Side-chain changes in an antibody Fv modelled against a Deinococcus DUF7669 protein

The starting design was an antibody Fv set against the helices and adjoining loops of a DUF7669 domain-containing protein from Deinococcus. All structures and binding outcomes described here were computed, not measured.

Target: MQHAWEYVIAAAQNLHRQGLEHLTRAQITQEVKRLGWPSEMVTIGTHISDHMRADRDTSTHPYLDRVARNAYQLNDAGRRAAQGL

Starting design: VH: EVQLVESGGGLVQPGGSLRLSCAASGYTFTKYQIHWVRQAPGKGLEWIGGIIPSNGDTIFSPKFKGRFTISADTSKNTAYLQMNSLRAEDTAVYYCARYGGGPDNLYWGQGTLVTVSS VL: DIQMTQSPSSLSASVGDRVTITCRASSSIFSFFLHWYQQKPGKAPKLLIYSASNLQSGVPSRFSGSRSGTDFTLTISSLQPEDFATYYCQQTFSDWTFGQGTKVEIK

Backbone model:
């Protein structure tokens, strides 16, 4: 795992397992860092909003649903991607 | 040339305190986490907690929260384990380990022995 | 937290034997956060396999790691005299946990 999206789905899965249904960008970012995210070149919050929202045409890895302002959850595609990791 | 050197171990009485040091070299200290793991004689490996040196955030095993604290001094490339209210069951070799994602993770020091005995 | 149940706790084997050690995670974890160690008496743990299947630099190719669901396996294809040691799995996906260890002894 060397990509931001892989760390993001790992973080989201772990936060969901802890009982958090809706995840903020800050919560995901802090968990990505705890998991050992090695790069300071990519802002995780920006990566979530620009590349991982399922409702955006520009998403390269649409594994998150934005269910409200600053409220995200792993979607079915994200859960399937997590299983392959 | 990554090196982690633990120090500060020794004999301490029950109820006492001890501070262990983990001196790091050969890499950018703030880029990786430092974790403490201990091993009682003849027993398995037990995680204590870790620190992200760049911002000071710590994570603890629930077992150790309250008696042990972890800190880092980025000017000295050193992490610390402060152990208080020591008991006989805290007798162990204490290791520090560097952690980060990918192939450069999980380097270990050689350990320092702490013996808690009357 | 995620428990790692390691089996067997000990085994006896001869030089040349194929040895298999299994760790089962109590919840799904990403392979990236599962690691294997070798430890000899009086020494620090030595990383063998990182991220379930990647061989650490300097580790002989007879060591390999694999995953099936929540089961992670360390395999030594042909046991050598220097491989008699205790082996641990570790997960770093949640609060760190180690398997209880597998002692590999000479038969």
């Amino acid at each position: 795992m060397q990509h931001a999206w892989e760390y993001v789905i790992a973080a989201a899965q772990n936060l969901h397992r802890q009982g958090l249904e809706h995840l903020t960008r800050a919560q995901i970012t802090q968990e990505v860092k705890r998991l050992g995210w090695p790069s300071e070149m990519v802002t995780i919050g920006t990566h979530i909003s620009d590349h991982m929202r399922a409702d955006r045409d520009t998403s390269t890895h649409p594994y998150l649903d934005r269910v409200a302002r600053n409220a995200y959850q792993l979607n079915d595609a994200g859960r399937r991607a997590a299983q392959g990791l | 040339e990554v090196q982690l050197v633990e120090s500060g171990g020794g004999l301490v009485q029950p109820g006492g305190s001890l501070r262990l040091s983990c001196a790091a070299s050969g890499y950018t200290f703030t880029k990786y986490q430092i974790h403490w793991v201990r091993q009682a004689p003849g027993k398995g490996l037990e995680w204590i907690g870790g620190i992200i040196p760049s911002n000071g955030d710590t994570i603890f095993s629930p077992k150790f929260k309250g008696r042990f604290t972890i800190s880092a001094d980025t000017s000295k490339n050193t992490a610390y384990l402060q152990m208080n209210s020591l008991r006989a069951e805290d007798t162990a070799v204490y290791y520090c380990a560097r952690y980060g994602g990918g192939p450069d993770n999980l380097y270990w020091g050689q350990g320092t022995l702490v013996t808690v005995s009357s | 937290d995620i428990q790692m149940t390691q089996s067997p706790s000990s085994l006896s084997a001869s030089v040349g034997d194929r040895v298999t050690i299994t760790c089962r995670a109590s919840s799904s974890i990403f392979s990236f956060f599962l690691h294997w160690y070798q430890q000899k008496p009086g020494k620090a743990p030595k990383l063998l396999i990182y991220s379930a299947s990647n061989l650490q630099s300097g580790v002989p190719s007879r060591f390999s790691g694999s995953r099936s669901g929540t089961d992670f396996t360390l395999t030594i294809s042909s046991l050598q005299p220097e491989d008699f040691a205790t082996y641990y799995c570790q997960q770093t996906f949640s609060d760190w946990t180690f398997g209880q260890g597998t002692k590999v002894e000479i038969k």

Binder residues carry H: (heavy chain) or L: (light chain) and are numbered sequentially along each chain; target residues have no prefix. H:Gln33 and H:Tyr99 hydrogen-bonded to the target backbone at the helix end spanning Lys33 to Leu35, and H:Ile59 packed on Arg34. Light-chain phenylalanines at 30, 32, 33 and 93 covered a surface including Met1, Tyr7, Ala10 and Asn14, while L:Arg67 bonded to the Leu85 backbone. Each candidate was compared with its parent, the best design up to then.

Predicted binding after H:Ile52Val + L:Phe33Met deteriorated sharply. In the parent, H:Ile52 in CDR-H2 only grazed Lys33, while L:Phe33 in CDR-L1 lay against Met1, Ala10 and Leu35. The candidate could not be placed reliably, so the loss could not be traced to either change.

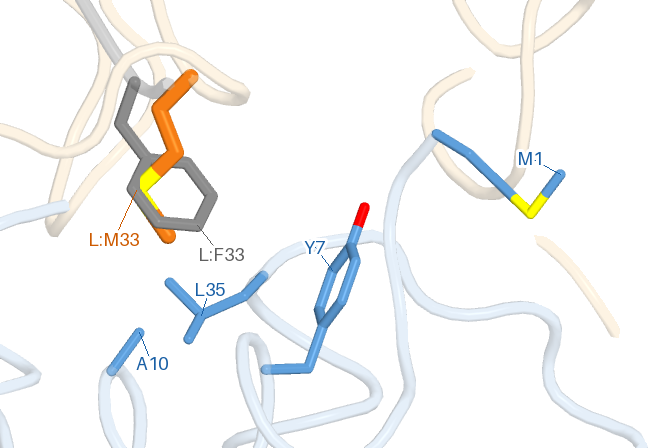
L:Phe33Met near Met1, Tyr7, Ala10 and Leu35, with the old side chain gray, the new one orange and target residues blue. Here and below, any dashes link polar atoms that lie close in one sampled model; some don't hold up in repeat predictions, and the text doesn't count them.

Against the parent, H:Tyr99Leu + L:Phe33Leu was predicted to give a far poorer binder, again without a dependable pose. H:Tyr99 in CDR-H3 had both packed on Leu35 and bonded to its backbone. Leucine has no hydroxyl for such a bond, and removing both aromatic rings around Leu35 may have compounded the damage.

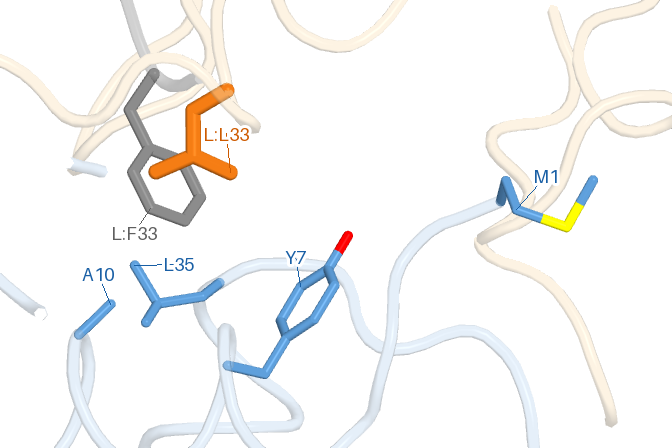
L:Phe33Leu near Met1, Tyr7, Ala10 and Leu35.

Swapping in H:Ile59Trp + L:Ser94Thr strengthened modelled binding, and this candidate became the parent. H:Trp59 in CDR-H2 packed on Arg34 as isoleucine had, while position 94 in CDR-L3 stayed marginal, near Asn14 and Arg34. The contacts did not explain the gain, although an indole can offer arginine a broad face for cation–π interaction.

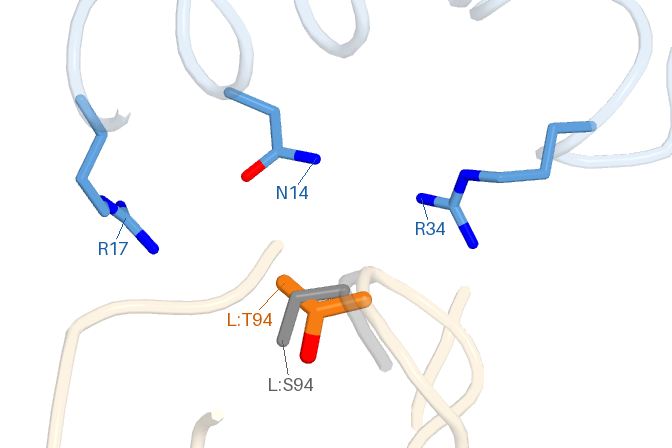
L:Ser94Thr near Asn14, Arg17 and Arg34.

Computed binding after H:Gln33Glu + H:Trp59Ile fell steeply, and no trustworthy pose emerged. H:Gln33 in CDR-H1 had bonded to the Lys33 backbone. Unlike an amide, a charged carboxylate cannot donate to a backbone carbonyl. This seemed the likelier cause, since the starting design had docked with H:Ile59.

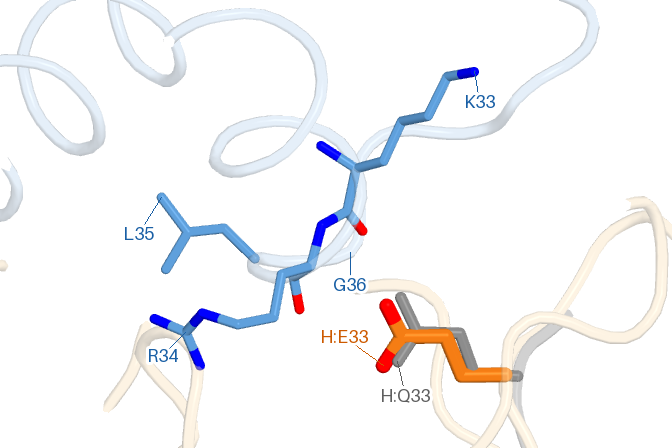
H:Gln33Glu laid onto the parent's pose, near Lys33, Arg34, Leu35 and Gly36.

L:Ser28His + L:Ser51His was predicted to leave a poorer binder. In CDR-L1, position 28 traded its backbone bond to Arg17 for a bond to the Ala82 backbone and packing on Gln83 and Gly84. L:His51 in CDR-L2 merely brushed Tyr7, where serine had made no lasting contact. L:Phe30 and L:Arg67 both let go of Leu85, suggesting that a shift in the light chain cost more than the new contacts returned.

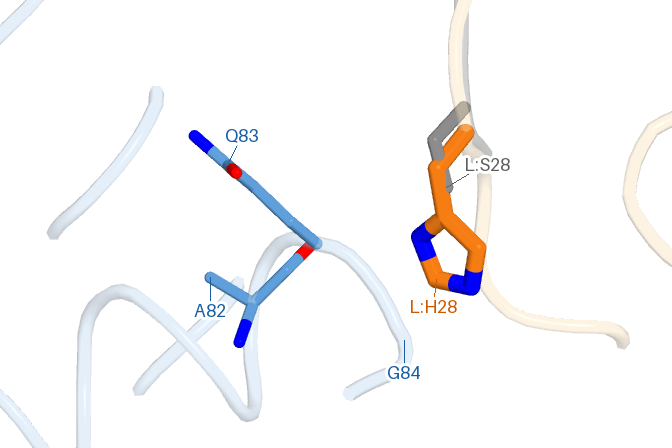
L:Ser28His near Ala82, Gln83 and Gly84, with the parent laid onto the new pose.

Introducing H:Gly100Ser + L:Phe33Trp gave an about equally good binder in the model. L:Trp33 kept the packing on Tyr7, Ala10 and Leu35 and added a bond to the Leu35 backbone, while H:Ser100, like glycine, only skimmed Gly36. The larger ring evidently fitted, but the parent was retained.

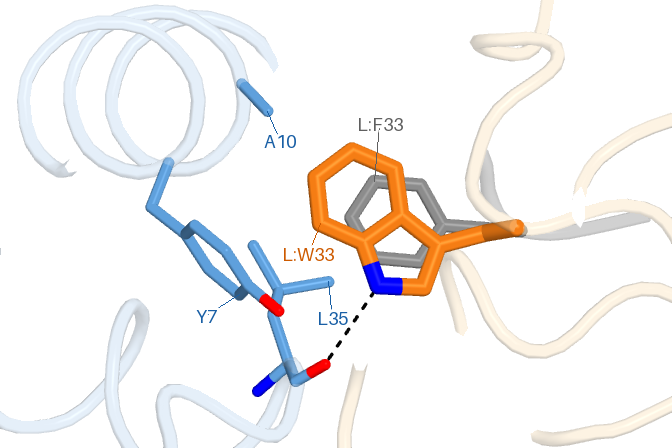
L:Phe33Trp near Tyr7, Ala10 and Leu35.

Predicted binding after H:Gln33Glu + H:Gly102Pro deteriorated severely, with no credible pose. H:Gly102 had made no stable target contact, though proline could have distorted CDR-H3. A second collapse with glutamate strengthened the inference that the Lys33 backbone needed a donor at heavy position 33.

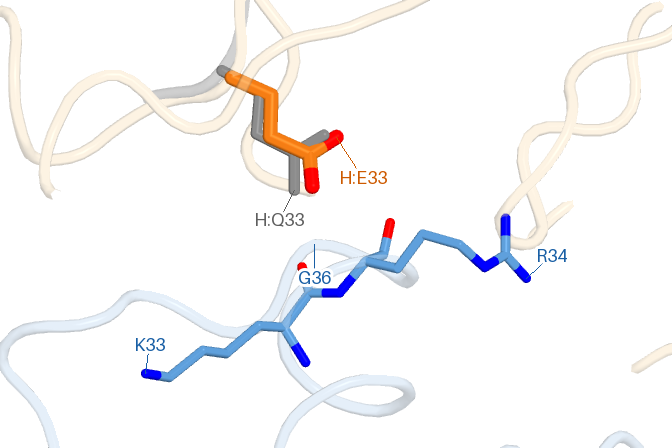
H:Gln33Glu laid onto the parent's pose, near Lys33, Arg34 and Gly36.

Relative to the parent, H:Pro103Trp + L:Phe30Pro was predicted to make a better binder, and both changes were carried forward. H:Trp103 in CDR-H3 reached Gln2, whereas proline had had no consistent partner. L:Pro30 kept only Leu85, giving up Ile9, Ala10, Gln13 and Ala82, and L:Phe33 gained Met1. New packing at the target's N-terminus or a stiffer CDR-L1 may have outweighed the lost surface.

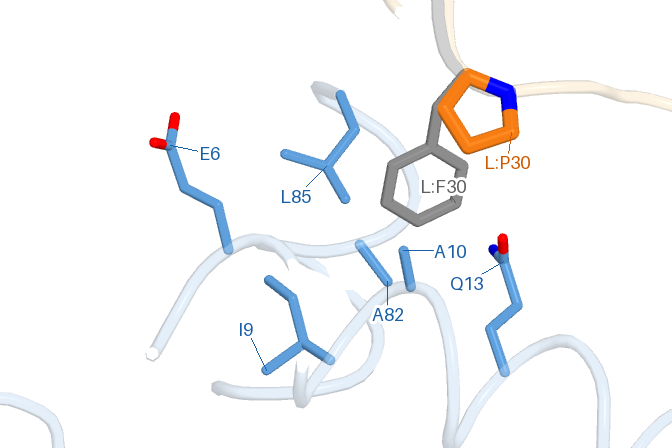
L:Phe30Pro near Ile9, Ala10, Gln13, Ala82 and Leu85.

Swapping in H:Tyr99His + H:Gly100Asp weakened computed binding. The shorter histidine lost tyrosine's bond and packing at Leu35, and H:Asp100 only grazed Gly36 and Pro38. A salt bridge from H:Lys31 to Glu40 also disappeared, as did light-chain packing on Met1. As with leucine, the result suggested that position 99 needed tyrosine's reach and hydroxyl.

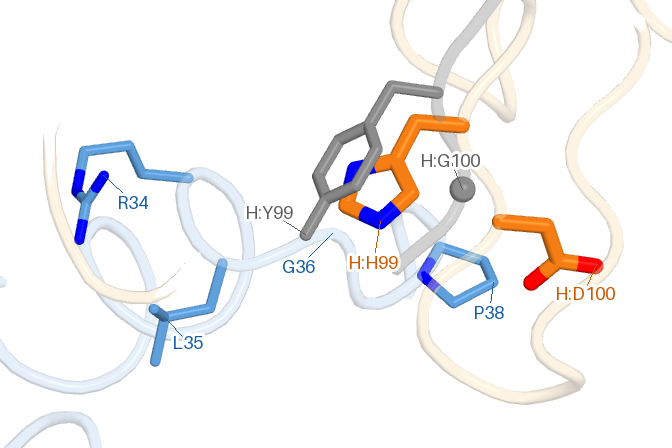
H:Tyr99His + H:Gly100Asp near Arg34, Leu35, Gly36 and Pro38.

Modelled binding after H:Gly101Asn + L:Ser28Tyr remained comparable, and the parent stayed. Both positions had made only glancing contact. H:Asn101 now formed a backbone bond with Gly36 and packed on Pro38, while L:Tyr28 lay on Gln13, Ala82 and Gln83 and bonded to the backbone near the C-terminus. L:Phe93 lost Leu35, but it was unclear why the additions yielded no gain.

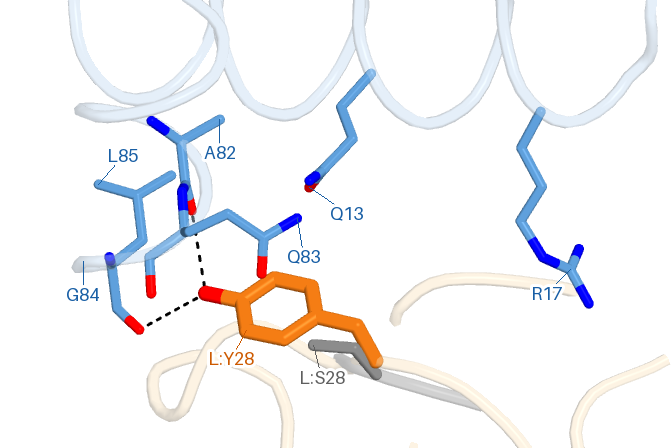
L:Ser28Tyr near Gln13, Arg17, Ala82, Gln83 and Leu85.

Against the parent, L:Ser31Asp + L:Phe93Ile was expected to give a poorer binder. L:Ile93 in CDR-L3 retained Asn14 and Leu35 but no longer covered Ala10, and the H:Lys31–Glu40 salt bridge was lost. L:Asp31, like serine, hardly met Leu85. A flat ring probably suited the helix face at Ala10 better than a short, branched side chain.

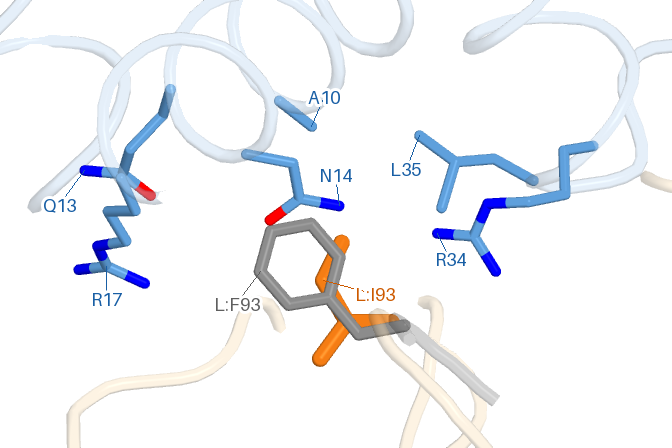
L:Phe93Ile near Ala10, Asn14, Arg34 and Leu35.

Introducing H:Trp59Ile + H:Trp103Pro left a weaker binder in the prediction. Isoleucine still packed on Arg34, but proline lost Gln2, and the Glu40 salt bridge went too. This double reversion suggested that at least one tryptophan was useful, without showing which.

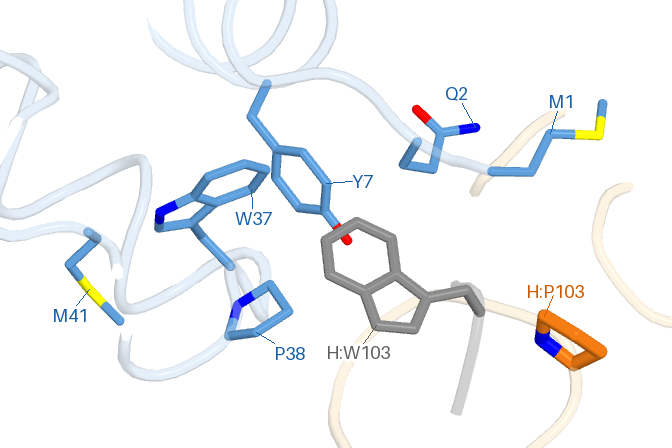
H:Trp103Pro near Met1, Gln2, Tyr7 and Pro38.

Computed binding after H:Gly100Glu + L:Phe33Met was about unchanged, so neither was kept. H:Glu100 reached Pro38, which glycine had not, and L:Met33 held Leu35 but lost Met1. Methionine was thus tolerated here, implying that the first candidate's collapse depended on H:Ile52Val or on the different parent.

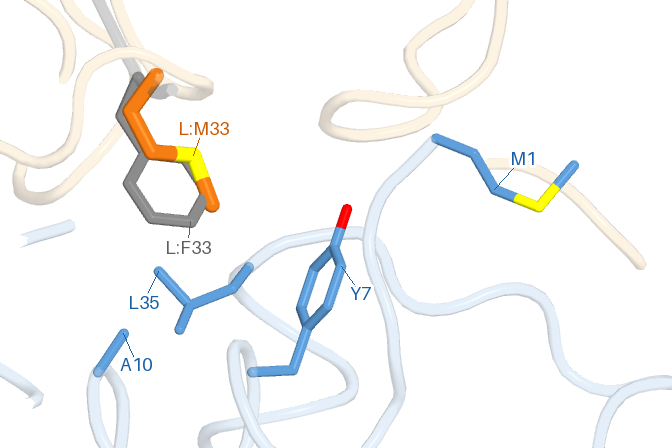
L:Phe33Met near Met1, Tyr7, Ala10 and Leu35.

L:Ser31Lys + L:Phe93Tyr was predicted to yield a better binder and became the parent. L:Tyr93 preserved the ring's packing on Ala10, Asn14 and Leu35 and added hydrogen bonds to Gln13 and the backbone of Ala10 and Asn14. Bonds also formed from H:Asp57 to Gln30 and from L:Ser28 to Arg17. L:Lys31 stayed at the fringe of Leu85, making the new hydroxyl the more plausible contributor, though it was not tested alone.

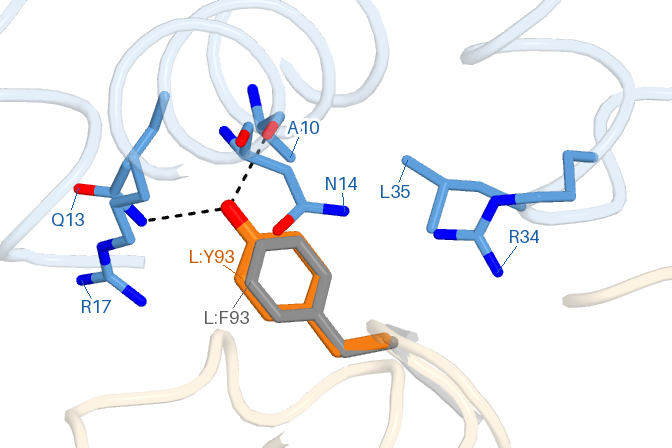
L:Phe93Tyr near Ala10, Gln13, Asn14, Arg34 and Leu35.

Swapping in H:Trp59Ile + L:Pro30Leu greatly weakened modelled binding. Isoleucine kept Arg34, and leucine added Ala10 to proline's contact with Leu85. However, H:Tyr99 stopped packing on Leu35, and the bonds to Gln30 and Arg17 vanished, suggesting that the Fv had settled differently. Every candidate that removed H:Trp59 had fared worse, though always with another change present.

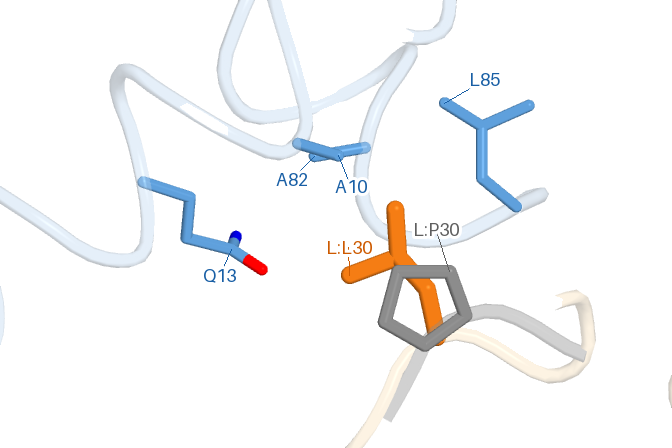
L:Pro30Leu near Ala10, Gln13, Ala82 and Leu85.

The best design carried H:Ile59Trp + H:Pro103Trp + L:Phe30Pro + L:Ser31Lys + L:Phe93Tyr + L:Ser94Thr. It had a confidently modelled interface and was predicted to bind far better than the start.

Final design: VH: EVQLVESGGGLVQPGGSLRLSCAASGYTFTKYQIHWVRQAPGKGLEWIGGIIPSNGDTWFSPKFKGRFTISADTSKNTAYLQMNSLRAEDTAVYYCARYGGGWDNLYWGQGTLVTVSS VL: DIQMTQSPSSLSASVGDRVTITCRASSSIPKFFLHWYQQKPGKAPKLLIYSASNLQSGVPSRFSGSRSGTDFTLTISSLQPEDFATYYCQQTYTDWTFGQGTKVEIK

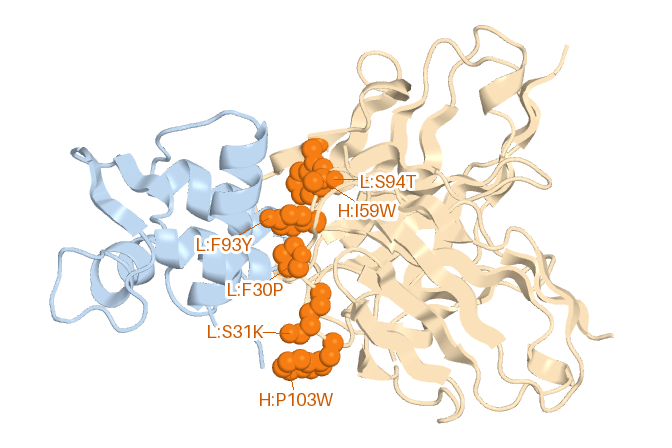
The final complex, with the target pale blue, the binder pale orange and side chains that differ from the start as orange spheres.

Overall, the predictions favored hydrogen-bond donors at the Lys33–Leu35 helix end, supplied by H:Gln33 and H:Tyr99, with H:Trp59 over Arg34. They favored a hydroxyl-bearing ring at L:93 against Ala10, Gln13 and Asn14, and a large hydrophobic side chain at L:33 against Leu35. At the edges, the preferred design placed H:Trp103 at the N-terminus, L:Pro30 and L:Arg67 at Leu85, and H:Lys31 opposite Glu40. Bulk at H:100 or H:101 brought no evident benefit. With the caveat that every change was tested in a pair, the predictions argued against glutamate at H:33, smaller residues at H:59, H:99 or L:93, and added contacts that displaced existing ones.